User: The target is single-stranded DNA-binding protein from Tolypothrix sp. NIES-4075: MNYINKVMLVGRCGQEPDLKYFESGAVKGSMSIAVRLPYRSEQALWFDLVAWGNQAVVIGNYVRKGTQIAITGEFGFDRYMHHLYYFQQI

The starting nanobody, numbered sequentially along its chain, is: QVQLVESGGGLVQPRGSLRLSCAASGFTSSILRMSWYRQAPGKEREMVSTILIIRGSTNYSDSVKGRFTISRDNAKNTVYLHMNSLKPEDTAVYYCNALGFGSSPWGQGTQVTVSS

Predicted complex (target, then binder):
Amino acid sequence: MNYINKVMLVGRCGQEPDLKYFESGAVKGSMSIAVRLPYRSEQALWFDLVAWGNQAVVIGNYVRKGTQIAITGEFGFDRYMHHLYYFQQI
Amino acid sequence: QVQLVESGGGLVQPRGSLRLSCAASGFTSSILRMSWYRQAPGKEREMVSTILIIRGSTNYSDSVKGRFTISRDNAKNTVYLHMNSLKPEDTAVYYCNALGFGSSPWGQGTQVTVSS
Repeated sequence: MNYINKVMLVGRCGQEPDLKYFESGAVKGSMSIAVRLPYRSEQALWFDLVAWGNQAVVIGNYVRKGTQIAITGEFGFDRYMHHLYYFQQI
Repeated sequence: QVQLVESGGGLVQPRGSLRLSCAASGFTSSILRMSWYRQAPGKEREMVSTILIIRGSTNYSDSVKGRFTISRDNAKNTVYLHMNSLKPEDTAVYYCNALGFGSSPWGQGTQVTVSS
């Protein structure tokens, strides 16, 4: 493997996460997060996140609209995420 | 390590009812999701029902909505599939699957046969 593709973000979940259950046993979690720029407080960058398996189930159990989360993952055209770090729960 | 054991399968008449159990043992605190799948002869395994352990939310395939109900007894680490209005098309081996922080085990399956 001769490349680096890592994304680390902290943001807030925009809509309730969506879980999709496939016949194969796979589970896909989809969500969006809003990331605020430090020098452009009126703007947010929106990222589509996709997780599979364990991470999708973590999202489904713990993440709601407005939840602040920290993630690490890979940027891609399929918008997928490999790790989810729970940052805060109220 | 988590182990799953299904039970409650059998022969039942059309429009009958049956309750399947999936008992979890071992490191059960790692479980975040429990699901039922089924596989009929000559067909691909398909999802039937799912429950998220922490959130409590449930999901069902379109083919069983309104007829099947998934529930959980937290004290017994057991998930049930309550099957009502059974049809011959529901004949299959039913499998329990868990997903969580460690393993993603499958049970050995339990046969459900709806006579026609």

Reply: All structures and binding effects here are model predictions, with nothing measured in an assay.

User: Does Ile54Ala + Leu99Met + Phe101Asn strengthen the binder's hold on the target?

Reply: Yes, predicted binding strengthens, and this becomes the best design so far. In CDR3, Met99 keeps leucine's contacts with target Asn54 and Val57 and also reaches Gly53, perhaps through its longer, flexible side chain. Asn101 gives up phenylalanine's contact with target Val58 and only grazes Asn54. In CDR2, Ala54 still rests against target Asn61 and Tyr62 and keeps the backbone hydrogen bond to Asn61. The substitutions arrive together, so none can take the credit alone.

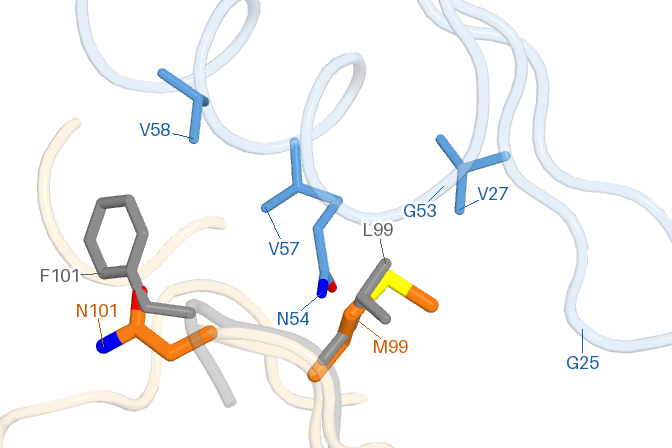
Leu99Met + Phe101Asn near target Gly53, Asn54, Val57 and Val58, with old side chains gray, new ones orange and target residues blue. These views use one predicted model apiece and draw its polar contacts as dashes; a bond that most other predictions lack is treated as absent in the text.

User: Would Leu52Asn + Ile53Asp be preferred over the best design so far?

Reply: No, it is predicted to bind far worse, and the model cannot place it reliably. Before the change, binder Leu52 lies against target Leu19 and Gly60, and the backbone of binder Ile53 hydrogen-bonds to target Asn61. Polar replacements may deprive CDR2 of a hydrophobic anchor, though either substitution could be responsible.

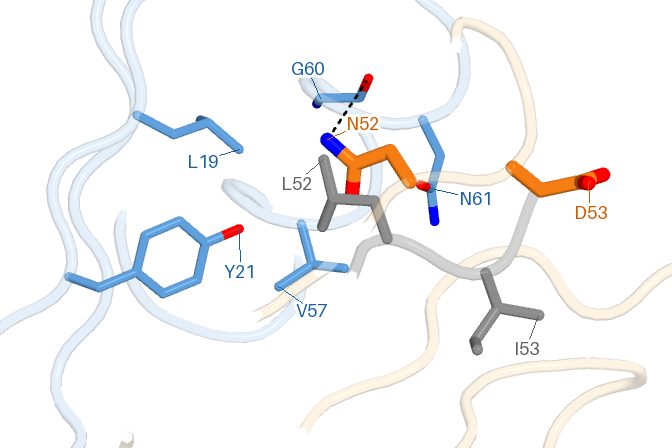
Leu52Asn + Ile53Asp with target Leu19, Gly60 and Asn61.

User: Does Gly100Phe make the binder stickier to the target?

Reply: No, it is predicted to be less sticky. The CDR3 glycine only brushes target Asn54, and phenylalanine does no more, while binder Leu32 loses contact with target Tyr62. The ring seems to add bulk without finding a surface to cover.

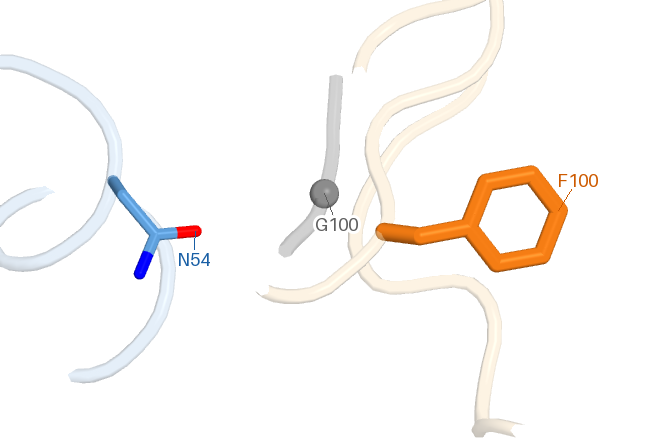
Gly100Phe beside target Asn54.

User: What's the binding outcome of Met99Leu + Gly102Asp?

Reply: A predicted reduction. Leu99 still meets target Asn54 and Val57 but no longer reaches Gly53. Asp102, in CDR3, has no stable partner where glycine skimmed target Asn54, and binder Leu52 slips off target Leu19. The cost could come from either substitution.

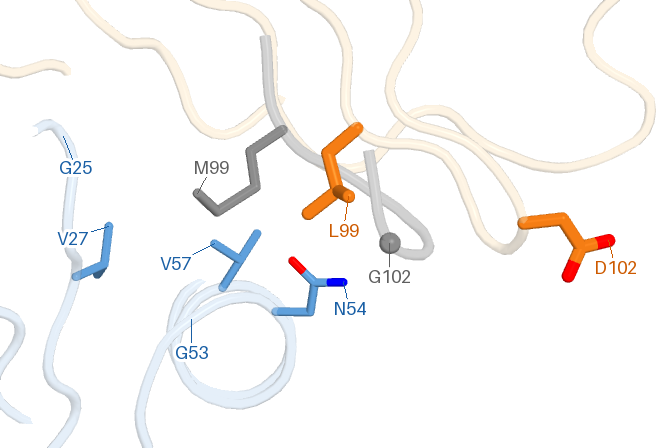
Met99Leu + Gly102Asp near target Gly53, Asn54 and Val57.

User: What is the binding consequence of Met99Leu + Gly100Leu?

Reply: Decline, as modelled. Position 99 again loses target Gly53, and Leu100 makes only the faint contact with target Asn54 that glycine did. Binder Leu32 also leaves target Val57, and Leu52 leaves Leu19, suggesting that CDR3 changes can disturb how the other loops sit.

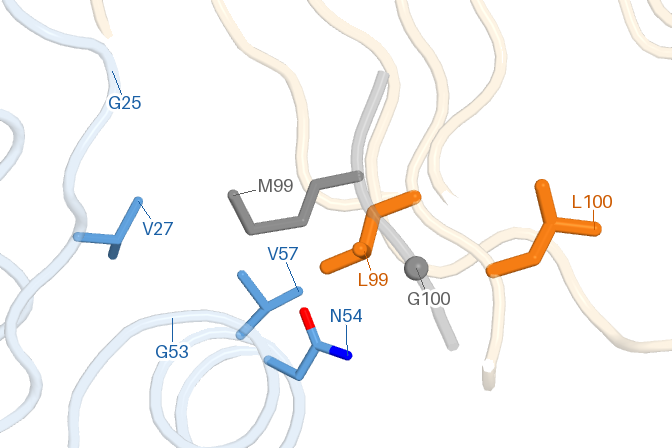
Met99Leu + Gly100Leu near target Gly53, Asn54 and Val57.

User: Does Ala54Gly strengthen the binder's grip?

Reply: No, predicted binding gets weaker. The backbone hydrogen bond to target Asn61 survives, but removing alanine's methyl group removes the packing against target Asn61 and Tyr62. This isolated change suggests that even a small side chain does useful work here. Glycine may also loosen CDR2.

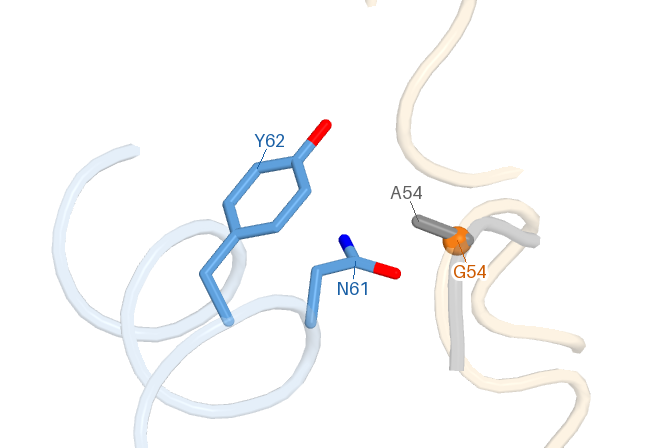
Ala54Gly beside target Asn61 and Tyr62.

User: Would Gly102Phe be preferred for engaging the target?

Reply: No, the best design so far is predicted to bind better. Phenylalanine finds no lasting contact where glycine grazed target Asn54. Binder Met47 gains a backbone-to-backbone hydrogen bond with target Glu23, but Leu52 loses target Leu19. The binder may be shifting at the expense of its CDR2 packing.

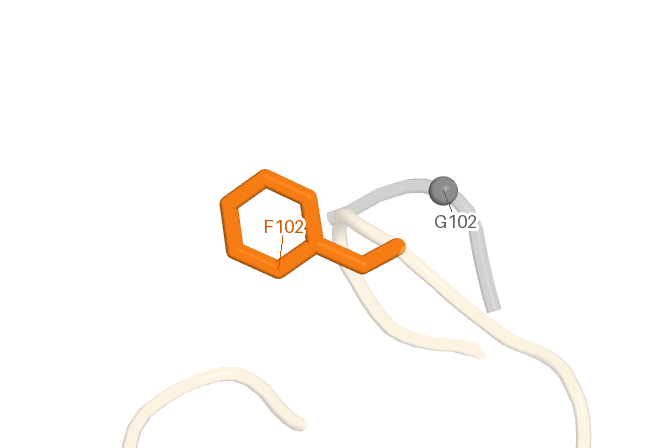
Gly102Phe, with the old binder laid onto the new pose and no target residue close enough to draw.

User: Does Met99Trp make the binder stickier?

Reply: No, less sticky by prediction. Tryptophan adds a hydrogen bond to target Asn54 and reaches Val58, while keeping Val57 and losing Gly53. Elsewhere, binder Leu32 comes off target Val57 and Leu52 comes off Leu19. The large, rigid ring plausibly makes its own contacts by displacing others.

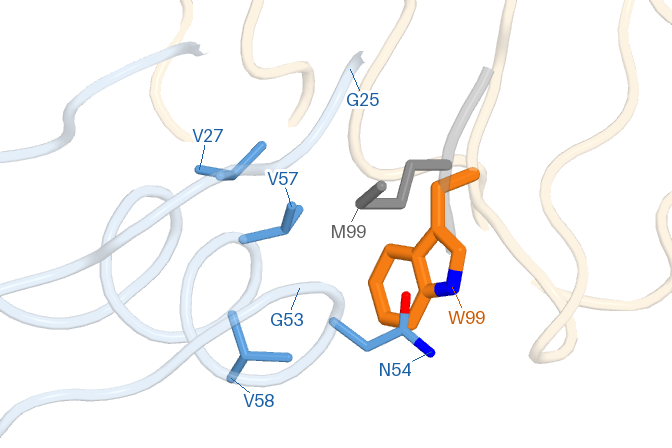
Met99Trp among target Gly53, Asn54, Val57 and Val58.

User: What's the binding outcome of Arg33Met?

Reply: A predicted improvement, so it is carried into the best design so far. This CDR1 arginine lies against target Val27 and Val57 with no salt bridge to offset its charge. Methionine keeps Val57 and trades Val27 for Tyr21. An uncharged, flexible side chain probably suits this hydrophobic patch better, even though binder Leu32 loses target Tyr62.

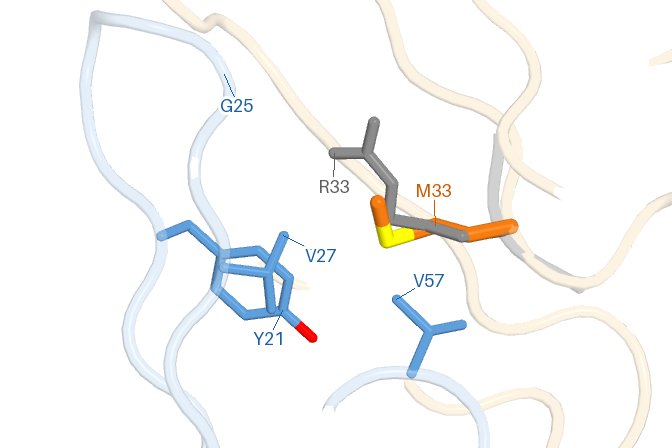
Arg33Met among target Tyr21, Val27 and Val57.

User: How would you sum up the effect of Ala54Leu + Met99Leu + Asn101Pro?

Reply: Decline, in the prediction. Binder Leu54 keeps alanine's contacts with target Asn61 and Tyr62, Leu99 stays on Val57, and Pro101 grazes target Asn54 as asparagine did. Binder Arg55 gains a hydrogen bond to the backbone of target Val63 but stops packing against Asn61. These small differences do not explain the loss well.

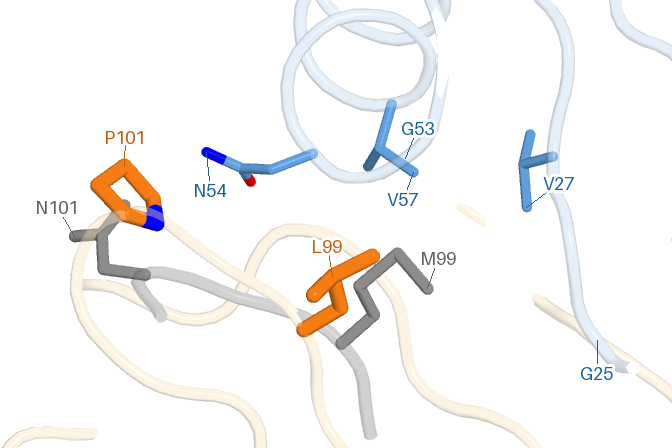
Met99Leu + Asn101Pro near target Asn54 and Val57.

User: Does Met99Leu + Gly100Leu + Asn101Leu strengthen the hold on the target?

Reply: No, predicted binding stays roughly where it was, and the best design so far stands. Leu99 and Leu101 now lie against target Asn54, but position 100 loses the backbone hydrogen bond that glycine makes to it in the current design. Binder Leu32 moves from target Val57 to Val58, and framework Tyr37 loses target Gly25. The gains and losses appear to cancel.

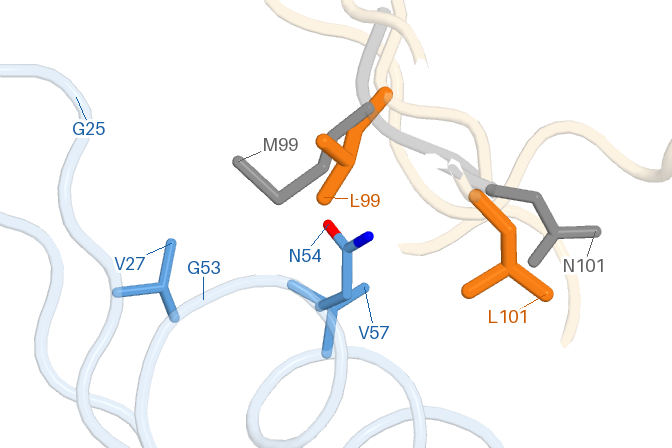
Met99Leu + Asn101Leu near target Asn54 and Val57.

User: Would Met99Leu + Gly102Asn be preferred over the best design so far?

Reply: No, neither is predicted to bind better, so the design stays as it is. Leu99 covers target Val57 as methionine does, and Asn102 has no steady partner. Binder Arg55 gains a hydrogen bond to the backbone of target Val63, while Tyr37 loses Gly25. Leucine therefore seems tolerable at 99 in this setting, which cautions against blaming it alone for the earlier declines.

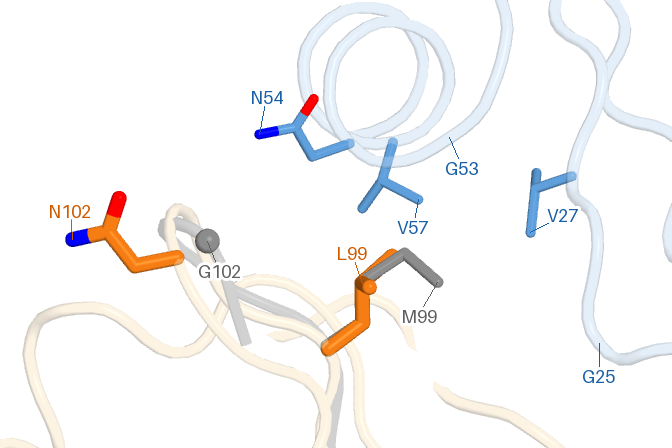
Met99Leu + Gly102Asn near target Asn54 and Val57.

User: Does Leu52Tyr + Arg55Phe make the binder stickier?

Reply: No, the model makes it less sticky. Tyr52 hydrogen-bonds to target Tyr21 and reaches Val57, but loses Leu19. Phe55 lies against target Asn61, Tyr62 and Arg64, giving up arginine's salt bridge to Glu16 and its hydrogen bonds to Gly60 and Asn61. New hydrogen bonds form elsewhere, including one from binder Ser57 to target Arg64, but apparently do not compensate.

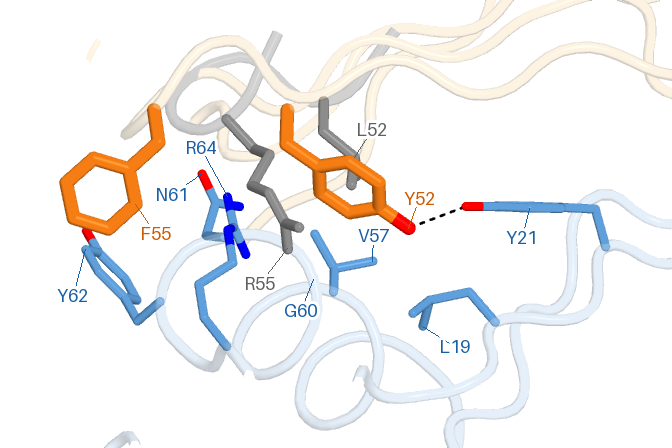
Leu52Tyr + Arg55Phe among target Leu19, Tyr21, Asn61, Tyr62 and Arg64.

User: What's the binding outcome of Leu32Asn + Asn59Asp?

Reply: An improvement in predicted binding, and both substitutions join the best design so far. In CDR1, Asn32 exchanges leucine's packing on target Val57 for a hydrogen bond to target Asn54, while keeping its backbone bond to Asn61. An amide is a natural partner for another amide. In CDR2, Asp59 touches target Tyr21 more lightly than asparagine did. Binder Glu44, Met99 and Trp106 gain contacts with target Glu23, Val27 and Gly25 respectively, and binder Glu46 no longer sits near the like-charged Glu23. The new hydrogen bond is an appealing explanation, but neither substitution is tested alone.

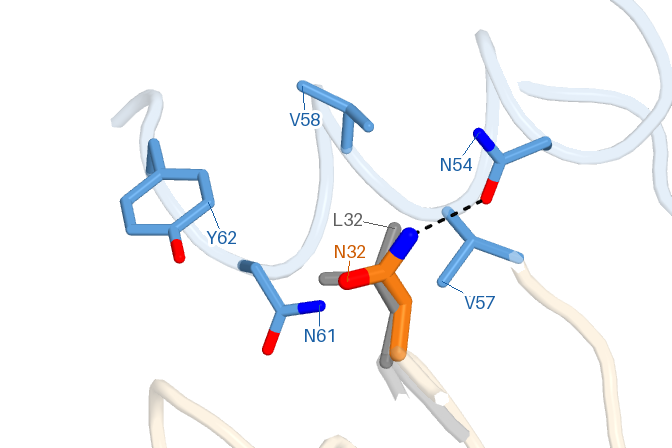
Leu32Asn near target Asn54, Val57 and Asn61.

User: What does Leu52Ser + Ala54Gln + Arg55Lys do to binding?

Reply: Decline, and the predicted drop is large, with no trustworthy binding arrangement. These CDR2 positions previously engaged target Glu16, Leu19, Gly60, Asn61 and Tyr62. Serine lacks leucine's hydrophobic bulk, and lysine keeps arginine's charge without its broad hydrogen-bonding group. Either could matter, as could the glutamine.

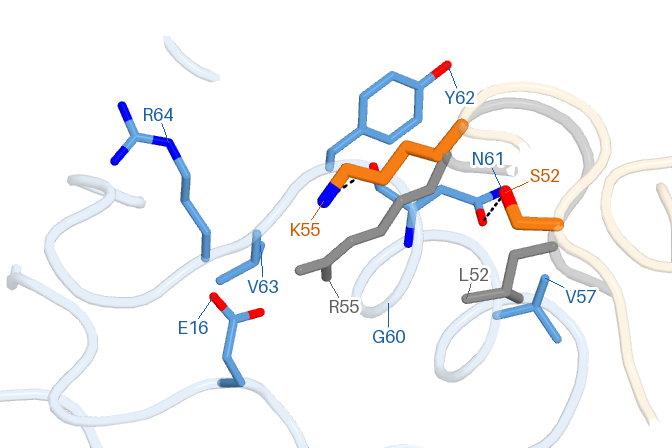
Arg55Lys + Leu52Ser near target Glu16, Gly60, Asn61 and Arg64.

User: Does Met33Val + Leu52Asn + Gly100Tyr strengthen binding?

Reply: No, predicted binding is far weaker, and the binder's position becomes uncertain. Valine may be too short to span target Tyr21 and Val57 as Met33 does, and tyrosine adds bulk where glycine only skims target Asn54. Once more a polar residue replaces Leu52, removing the hydrophobic partner of target Leu19, though the three effects cannot be separated.

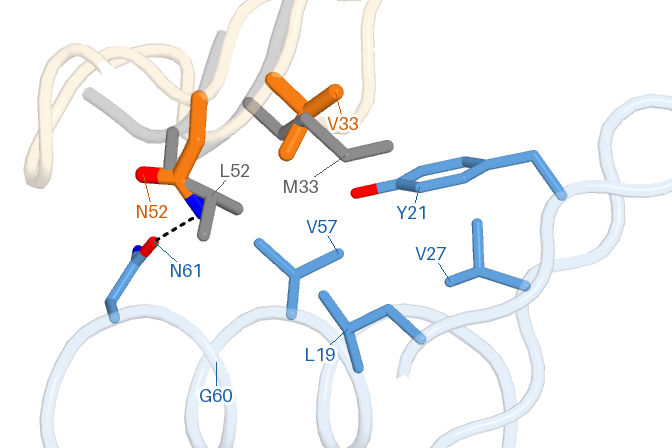
Leu52Asn + Met33Val near target Leu19, Tyr21, Val57 and Gly60.

User: Would Thr50Asn + Ala54Phe + Arg55His be the preferred design?

Reply: No, the best design so far binds better in the model. In CDR2, Asn50 stays on target Tyr21, and Phe54 keeps alanine's partners. His55 hydrogen-bonds to target Arg64, but loses the Glu16 salt bridge and the bond to the Gly60 backbone. Binder Met47, Leu52 and Trp106 also lose packing. Relieving the like-charge pairing of binder Arg55 and target Arg64 seems insufficient to cover these losses.

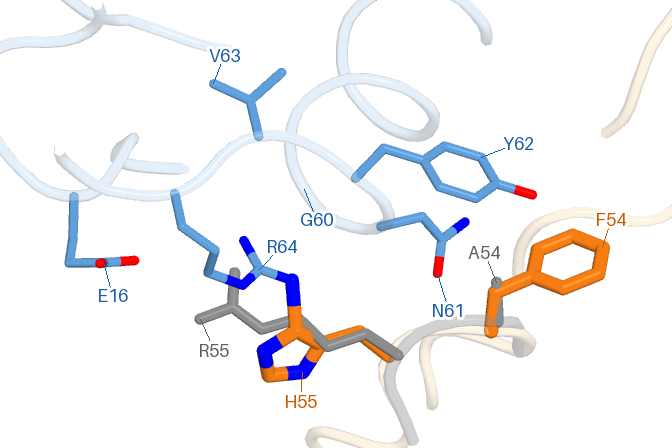
Arg55His + Ala54Phe near target Glu16, Gly60, Asn61, Tyr62 and Arg64.

User: Does Thr50Arg + Leu52Asp make the binder stickier?

Reply: No, it is predicted to be far less sticky, with no dependable placement on the target. Binder Thr50 ordinarily rests on target Tyr21, and Leu52 on Leu19, Gly60 and Asn61. Burying charged groups against this uncharged surface is probably costly, since they must shed water to fit.

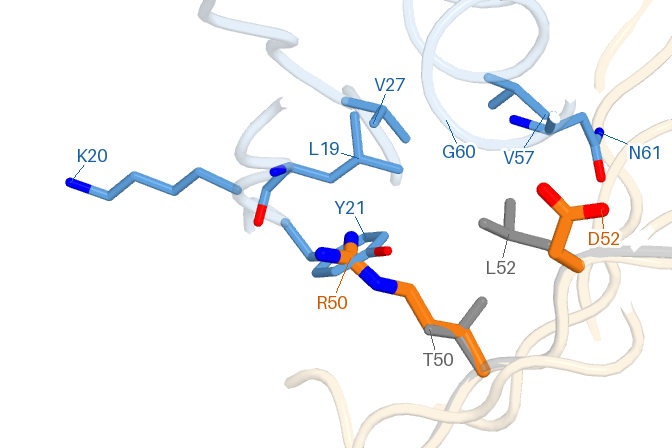
Leu52Asp + Thr50Arg laid onto the earlier design's pose, near target Leu19, Tyr21, Gly60 and Asn61.

User: Which design is best overall?

Reply: The one from the Leu32Asn + Asn59Asp trial, which also carries Arg33Met + Ile54Ala + Leu99Met + Phe101Asn. It is predicted to bind far better than the start, with a confidently modelled interface.

Its sequence is: QVQLVESGGGLVQPRGSLRLSCAASGFTSSINMMSWYRQAPGKEREMVSTILIARGSTDYSDSVKGRFTISRDNAKNTVYLHMNSLKPEDTAVYYCNAMGNGSSPWGQGTQVTVSS

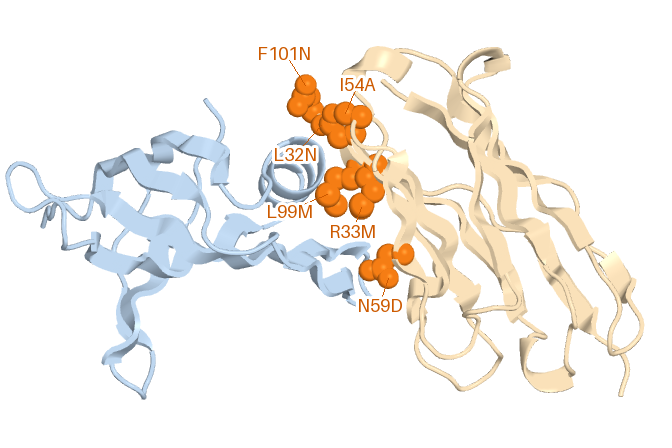
The whole final complex, with the target pale blue, the binder pale orange and side chains that differ from the start as orange spheres.

User: What does this target want from a binder?

Reply: The predictions favor hydrophobic coverage of target Leu19, Tyr21, Val27 and Val57, bordered by polar contacts. On the binder, that means leucine at 52, methionine over arginine at 33, and methionine, or in some settings leucine, at 99. Met47 and Thr50 help cover target Tyr21, while framework Tyr37 and Trp106 meet target Gly25.

At the edges, they favor Arg55 reaching target Glu16 and the Gly60 backbone, and a small side chain such as alanine at 54 against target Asn61 and Tyr62. The binder's backbone at 32, 54 and 55 hydrogen-bonds to target Asn61, and its Asn32 and Asn101 bond to target Asn54.

They disfavor glycine at 54, tryptophan at 99 and phenylalanine at 100 or 102. Every variant replacing Arg55 fares worse, and every one with serine, asparagine or aspartate at 52 fares far worse, although those always include other substitutions.